Variants of a nanobody against bacterial peptide deformylase

The target was bacterial peptide deformylase: MAIREIIKYGHPVLRMKAKPVEKIDDTINILVEDMIDTMIAAEGIGLAATQVAELVSVCIVNMGLIKEGTPPKAFINPEILKAEGSCVMEEGCLSIPDIREKVTRPEKIRVKYLDLGGVAHEEDCDGMLARVLQHEIDHLNGVLFIDRISPMKRKLLSKKLKKIAEESKIQVATTSAGGL

The starting nanobody, numbered sequentially along its chain, was: QVQLVESGGGLVQAGGSLRLSCAASGRGVKVLAMGWYRQAPGKQRELVAAIFAEWWLAYGDFVKGRFTISRGNAKNTVYLQMNSLSVEDTAVYYCAARVVDLTVPRAHDAKGHTYWGQGTQVTVSS

Here is the predicted structure of the unmutated complex.
């Protein structure tokens, strides 16, 4: 139960692909607990393990913001099997502070994943859950939401992104010893 | 318990603007999402705008860029700037806050709960 440092844009780990979880052991359980603590303290709706410098295919969603009476949920080895439709929503990211942009994504997805008990699920999702899961699964594939906006909008953000990346150089120097 | 205090409603002519505000207060909870819903007579309550966590914004389809949700400096206050109002926007506007229960020992057991304001009337005359 610890707050982990959230990795910011410019850190190379955000561009790396997460590795599948082969065994849900104490290391994975502790990581998920820390990620939930970190996400709630940062007031986030989702968090991917790569955002805390862990290259494992784990993401979490604060389901309580989406569905009444539901605690945070972990998605292990999540994979989008199908995607349908199109919708636009403004997204931000804990790893890219002070930037929010409209992103077009599929409206509905079919996702498979393991829960913390190792039970396999395959579900149709829509609405906010579908949006957050697509955002978090992108992180696990080294994709950021700024990769999904127009080249013109991306260019308009260049100054802000460069500033974040310069500040991230300090974080790279201090977090490079972190264990995976 | 969370209390929500809404203000800013009233009568406005079509094409006009209003700014709604809502402040949330309460102990032992963290407000992670706030938003506005509306209900016209005989209709279902529908999402107008919500701000989730740090930067996730959702708008109802009918908004069509006319409304903007934002947070105040205290983060427990949200504003709804409503421009280019039409008679179809006449409704009671409700503030909603989703909070996480901090009284539980572990964050992964912390469930979200929604609290509603008492509503503020917005009336758009033609």
């Amino acid at each position: 139960m610890a707050i982990r440092e959230i990795i910011k844009y410019g850190h190379p780990v955000l561009r790396m692909k997460a590795k599948p979880v082969e065994k849900i052991d104490d290391t994975i359980n502790i990581l998920v607990e820390d990620m939930i603590d970190t996400m709630i303290a940062a007031e986030g709706i989702g968090l991917a393990a790569t955002q805390v410098a862990e290259l494992v295919s784990v993401c979490i969603v604060n389901m309580g913001l989406i569905k009444e009476g539901t605690p945070p949920k972990a998605f292990i080895n999540p994979e989008i099997l199908k995607a349908e439709g199109s919708c636009v929503m403004e997204e931000g990211c804990l790893s890219i502070p002070d930037i929010r942009e409209k992103v077009t994504r599929p409206e509905k997805i079919r996702v498979k994943y393991l829960d913390l008990g190792g039970v396999a699920h395959e579900e149709d999702c829509d609405g906010m859950l579908a949006r957050v899961l697509q955002h978090e699964i992108d992180h696990l594939n080294g994709v950021l939401f700024i990769d999904r906006i127009s080249p013109m909008k991306r260019k308009l953000l260049s100054k802000k992104l460069k500033k974040i990346a310069e500040e991230s150089k300090i974080q790279v120097a201090t977090t490079s010893a972190g264990g995976l | 318990q969370v209390q929500l205090v809404e203000s800013g409603g009233g009568l406005v002519q079509a094409g006009g603007s209003l700014r709604l505000s809502c402040a949330a207060s309460g102990r032992g909870v963290k407000v992670l999402a706030m938003g506005w819903y509306r209900q016209a007579p005989g209709k279902q309550r529908e999402l107008v705008a919500a701000i989730f966590a740090e930067w996730w914004l959702a708008y109802g389809d009918f908004v069509k860029g006319r409304f903007t949700i934002s947070r105040g400096n205290a983060k427990n206050t949200v504003y709804l700037q409503m421009n280019s109002l039409s008679v179809e926007d006449t409704a009671v506007y409700y503030c909603a806050a989703r909070v996480v229960d901090l009284t539980v020992p572990r964050a992964h057991d912390a469930k979200g709960h929604t609290y509603w304001g008492q509503g503020t009337q917005v009336t758009v005359s033609s």

All structures and effects on binding described here are a model's predictions, plausible but unmeasured.

The first design changed binder leucine 57 to isoleucine and was superior by the score, so it became the working design. Both residues made a backbone hydrogen bond with target Glu90 and lay against Glu90 and Arg100. The unchanged contacts did not explain the gain, although beta-branched isoleucine may suit a backbone paired with a target strand.

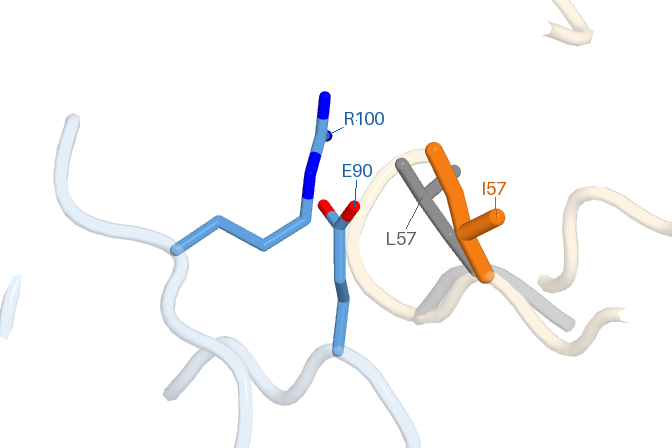
Leucine 57 to isoleucine is shown with the old side chain gray, the new one orange, and target Glu90 and Arg100 blue. The close-ups each come from a single predicted structure, whose polar contacts are dashed; only those that persist from model to model count as bonds in the text.

Changing phenylalanine 52 to arginine and glycine 112 to arginine was predicted to be very harmful. Phe52 had rested on target Ile45 and Met128, while Gly112 had bonded to the backbone of target Gly69. The variant could not be placed reliably. Charge on a hydrophobic patch, bulk at a close backbone contact, or both may have been responsible.

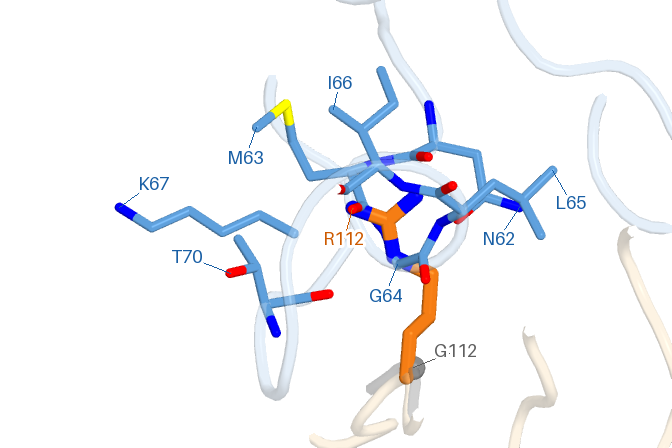
Glycine 112 to arginine is overlaid on the earlier pose, near target Asn62 through Lys67 and Thr70.

A design combining tryptophan 56 to phenylalanine with isoleucine 57 to alanine was far inferior by the score. The smaller ring still met target Ile45, Glu91, Met128, Arg131 and His135, but no longer Val132. Ala57 kept the backbone bond to target Glu90 and lost Arg100. Shrinking adjacent side chains may have loosened the packing, but neither edit could be blamed alone.

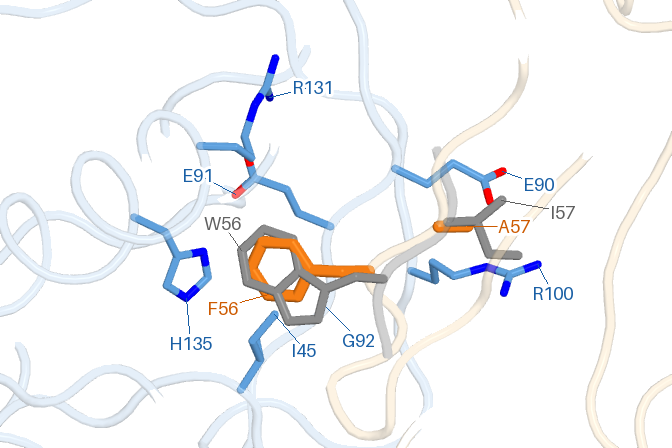
Tryptophan 56 to phenylalanine and isoleucine 57 to alanine appear with target Ile45, Glu90, Arg100 and His135.

Tryptophan 55 to methionine, paired with tryptophan 56 to phenylalanine, was predicted to be very helpful, and both edits entered the working design. Trp55 had touched target Gly92, Leu94 and Pro97. Met55 kept Leu94 and the backbone bond to Gly92 while reaching target Gly44 and Ile45, perhaps because a flexible chain fitted better than a broad ring. Phe56 retained all the tryptophan's partners, including Val132, and binder Glu54 gained a salt bridge to target Arg100. Phenylalanine was thus acceptable at 56, suggesting that the preceding loss arose from Ala57 or from that particular combination.

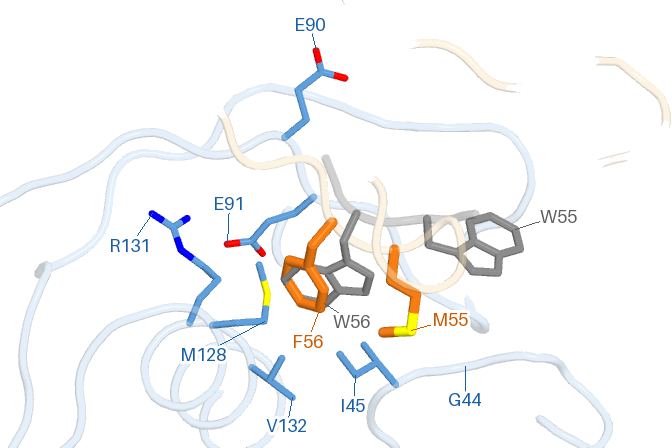
Tryptophan 55 to methionine and tryptophan 56 to phenylalanine appear with target Gly44, Ile45, Met128 and Val132.

With glutamate 54 to serine and phenylalanine 56 to arginine, the design was far inferior by the score. No dependable pose emerged. The edits removed the charge that paired with target Arg100 and the ring that sat among target Ile45, Met128 and Val132. Arginine probably suited that largely hydrophobic pocket poorly, especially beside target Arg131, though its effect was not isolated.

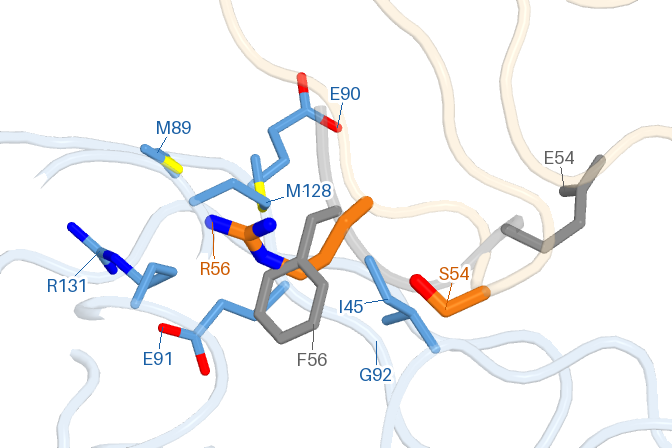
Phenylalanine 56 to arginine and glutamate 54 to serine are overlaid on the earlier pose, with target Ile45, Met128 and Arg131.

Aspartate 109 to asparagine and threonine 114 to valine were together predicted to be harmless, but offered no gain and were not kept. Binder residue 109 only grazed target Pro71 in either form. Val114 lost the hydroxyl's hydrogen bond to target Glu68 but preserved the backbone one, so the hydroxyl appeared dispensable.

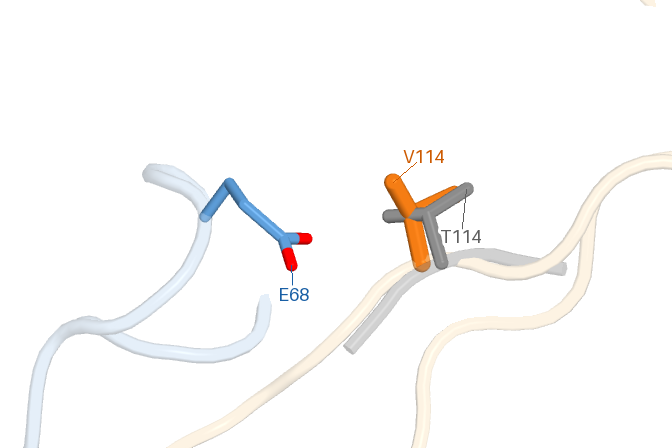
Threonine 114 to valine is shown beside target Glu68.

Changing alanine 53 to glycine and histidine 108 to serine gave a design superior by the score, and both edits were carried forward. Ala53 had leaned on target Gly44 and Ile45, whereas Gly53 only brushed Glu43. Ser108 replaced histidine's packing against the target helix at Glu33 and Ile36 with a hydrogen bond to Glu33. Binder Glu54 gained a backbone bond to target Glu43, and binder Lys30 traded its salt bridge with Glu43 for bonds to the backbone of target Ile40 and Ala41. Glycine's flexibility may have allowed this adjustment, but the credit belonged to the pair.

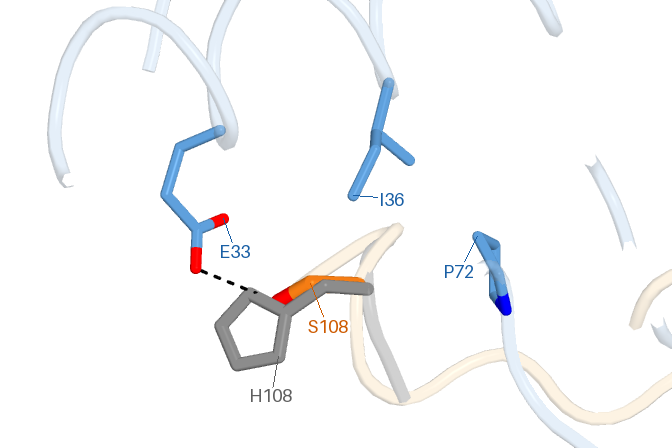
Histidine 108 to serine is shown with target Glu33, Ile36 and Pro72.

The single edit of lysine 30 to tyrosine was predicted to be harmful. Tyr30 kept the hydrogen bond to target Ile40 but lost the bond to Ala41 and the packing against Glu43. A new salt bridge from binder Lys75 to target Glu43 did not compensate. A slender, positive side chain seemed better matched to backbone carbonyls beside an acidic residue.

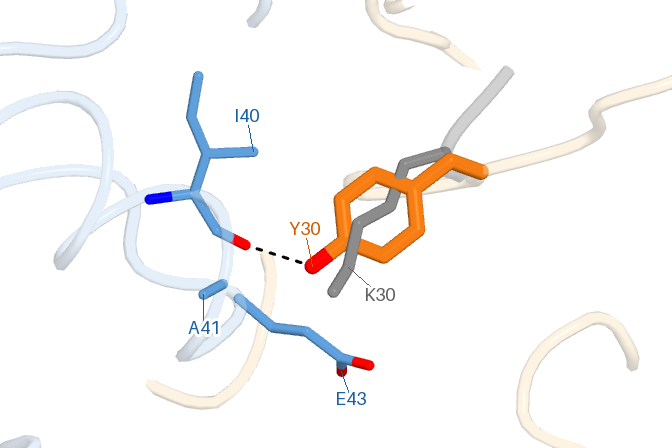
Lysine 30 to tyrosine is shown with target Ile40, Ala41 and Glu43.

Phenylalanine 56 to glutamate, together with threonine 114 to aspartate, was far inferior by the score. The modelled binder took a different pose. Glu56 left the pocket for target Gly10, His11 and Pro12 and a salt bridge with Arg15, while Asp114 lost target Glu68 and scarcely reached Leu180. The new salt bridge was therefore no sign of progress, and the move probably reflected a poor fit at the original site.

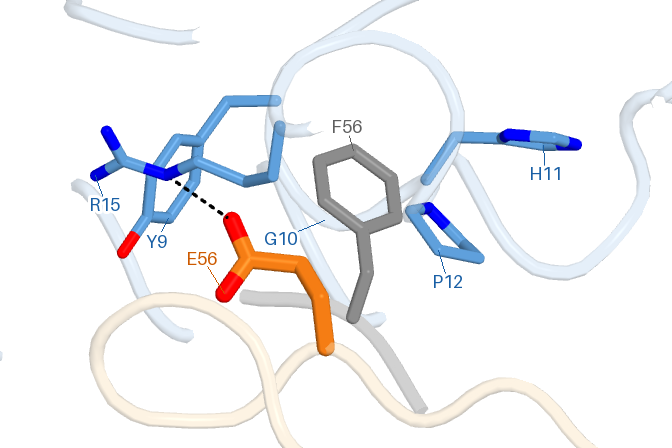
Phenylalanine 56 to glutamate is shown with the old binder laid onto the new pose, near target Tyr9 through Pro12 and Arg15.

A design carrying lysine 30 to tryptophan and methionine 55 to leucine was inferior by the score. Trp30 lay against target Glu43 without lysine's bonds to Ile40 and Ala41. Leu55 kept the backbone bond to target Gly92 and contact with Leu94, but exchanged Gly44, Ile45 and Gly46 for packing against Gly92 and Cys93. The loss echoed that with tyrosine at 30, although leucine's shorter reach may also have mattered.

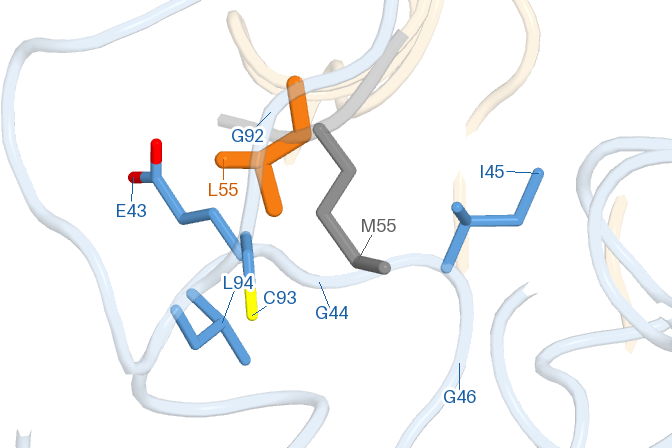
Methionine 55 to leucine appears with target Glu43 through Gly46 and Gly92 through Leu94.

Changing glutamate 54 to tyrosine was predicted to be neutral, and the working design stayed as it was. Tyr54 preserved the backbone bond to target Glu43 and removed the close approach of like charges there, while binder Ala107 lost contact with target Asp37. The repulsion apparently cost little, or its relief was offset.

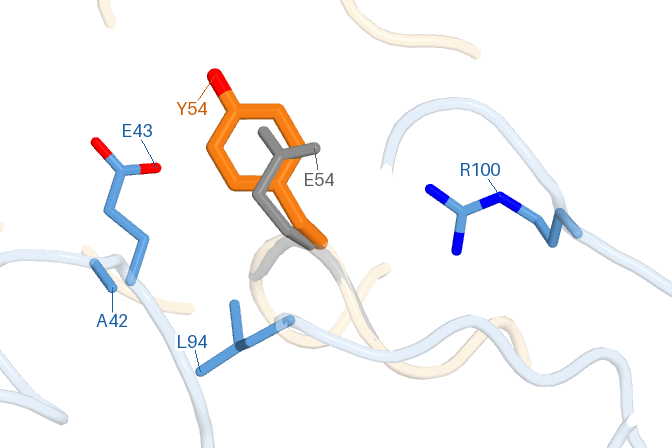
Glutamate 54 to tyrosine is shown with target Ala42, Glu43, Leu94 and Arg100.

Glutamate 54 to glycine with alanine 107 to methionine was about level by the score and was not adopted. Gly54 lost the backbone bond to target Glu43 and made only glancing contacts. Met107 kept target Asp37 and added Ile40, while binder Lys30 lost its bonds to the target backbone. The added packing may have balanced the lost hydrogen bonds.

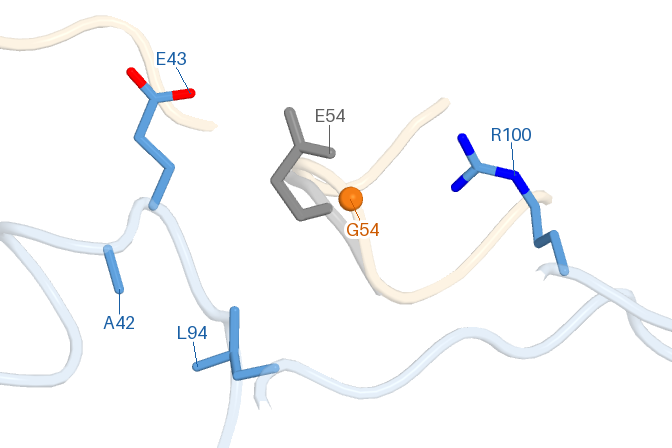
Glutamate 54 to glycine is shown with target Ala42, Glu43, Leu94 and Arg100.

Combining phenylalanine 56 to arginine with alanine 107 to leucine was predicted to be very harmful. Phe56 had filled the target pocket around Ile45 and Val132, and Ala107 had touched target Asp37, but the new pose was too uncertain to read. Since a larger residue had been tolerated at 107, and every design with a charge at 56 had fared badly, arginine was the likelier cause.

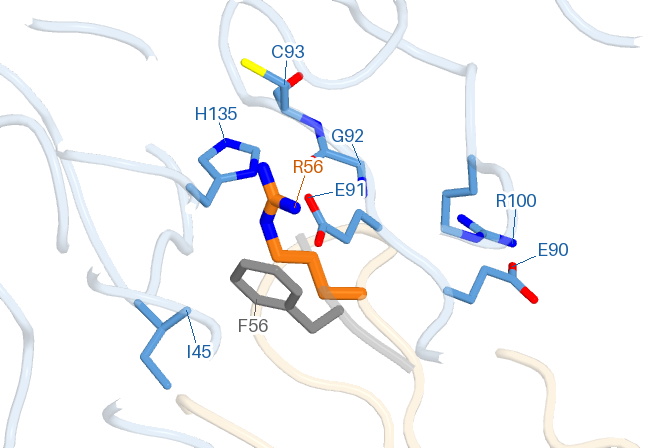
Phenylalanine 56 to arginine is overlaid on the earlier pose, near target Ile45, Glu91 and His135.

The design with arginine 98 to lysine and glycine 112 to aspartate was far inferior by the score. Lys98 stayed against target Leu65 and gained a salt bridge to Glu68, but lost arginine's bond to the Leu65 backbone. Asp112 gave up glycine's backbone bonds to target Gly69 and Thr70 and hardly met the surface. The new charge pair apparently could not replace the bonds along this target loop.

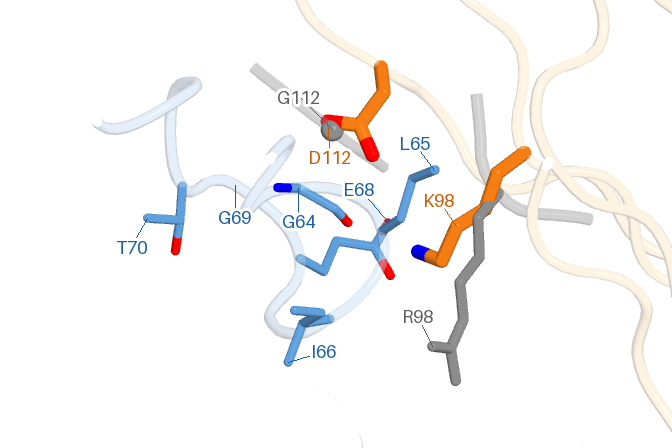
Arginine 98 to lysine and glycine 112 to aspartate appear with target Leu65, Glu68, Gly69 and Thr70.

Alanine 110 to leucine with glycine 112 to histidine was predicted to be very harmful. Ala110 had skimmed target Thr70 through Pro72, whereas Leu110 settled against Ile40. His112 bonded to target Asn62 and touched Gly64 and Leu65, but the backbone bonds to Gly69 and Thr70 were gone. Every replacement of Gly112 had accompanied a large loss, suggesting little room for a side chain, although none was tested alone.

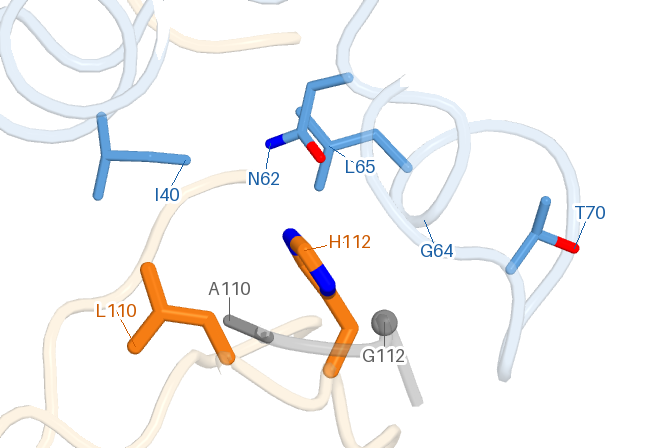
Glycine 112 to histidine and alanine 110 to leucine appear with target Ile40, Asn62, Leu65 and Thr70.

The best design overall carried Gly53, Met55, Phe56, Ile57 and Ser108. It was far superior to the start by the score, with a confidently predicted interface, and its sequence was: QVQLVESGGGLVQAGGSLRLSCAASGRGVKVLAMGWYRQAPGKQRELVAAIFGEMFIAYGDFVKGRFTISRGNAKNTVYLQMNSLSVEDTAVYYCAARVVDLTVPRASDAKGHTYWGQGTQVTVSS

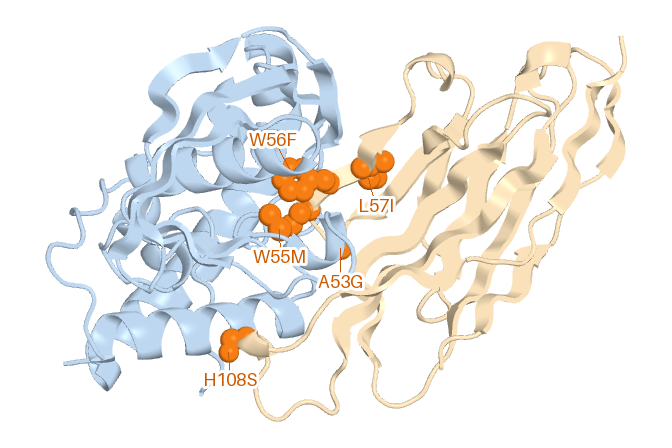
The whole final complex shows the target pale blue, the binder pale orange, and side chains differing from the start as orange spheres.

The predictions favored a binder with a hydrophobic CDR2 segment: flexible methionine at 55 between target Ile45 and Leu94, phenylalanine at 56 among target Ile45, Met128, Val132 and His135, and isoleucine at 57 along the target strand at Glu90, with binder Phe52 packed nearby. In CDR3 they favored arginine at 98 and glycine at 112, both bonded to the backbone of the target's Leu65 to Thr70 stretch. Lysine was preferred at binder position 30, as was the pairing of glycine at 53 with serine at 108, while positions 54, 107, 109 and 114 tolerated some change. The choices to avoid, judging mostly from paired edits, were charge at 52 or 56, alanine at 57, an aromatic ring at 30, and a side chain at 112.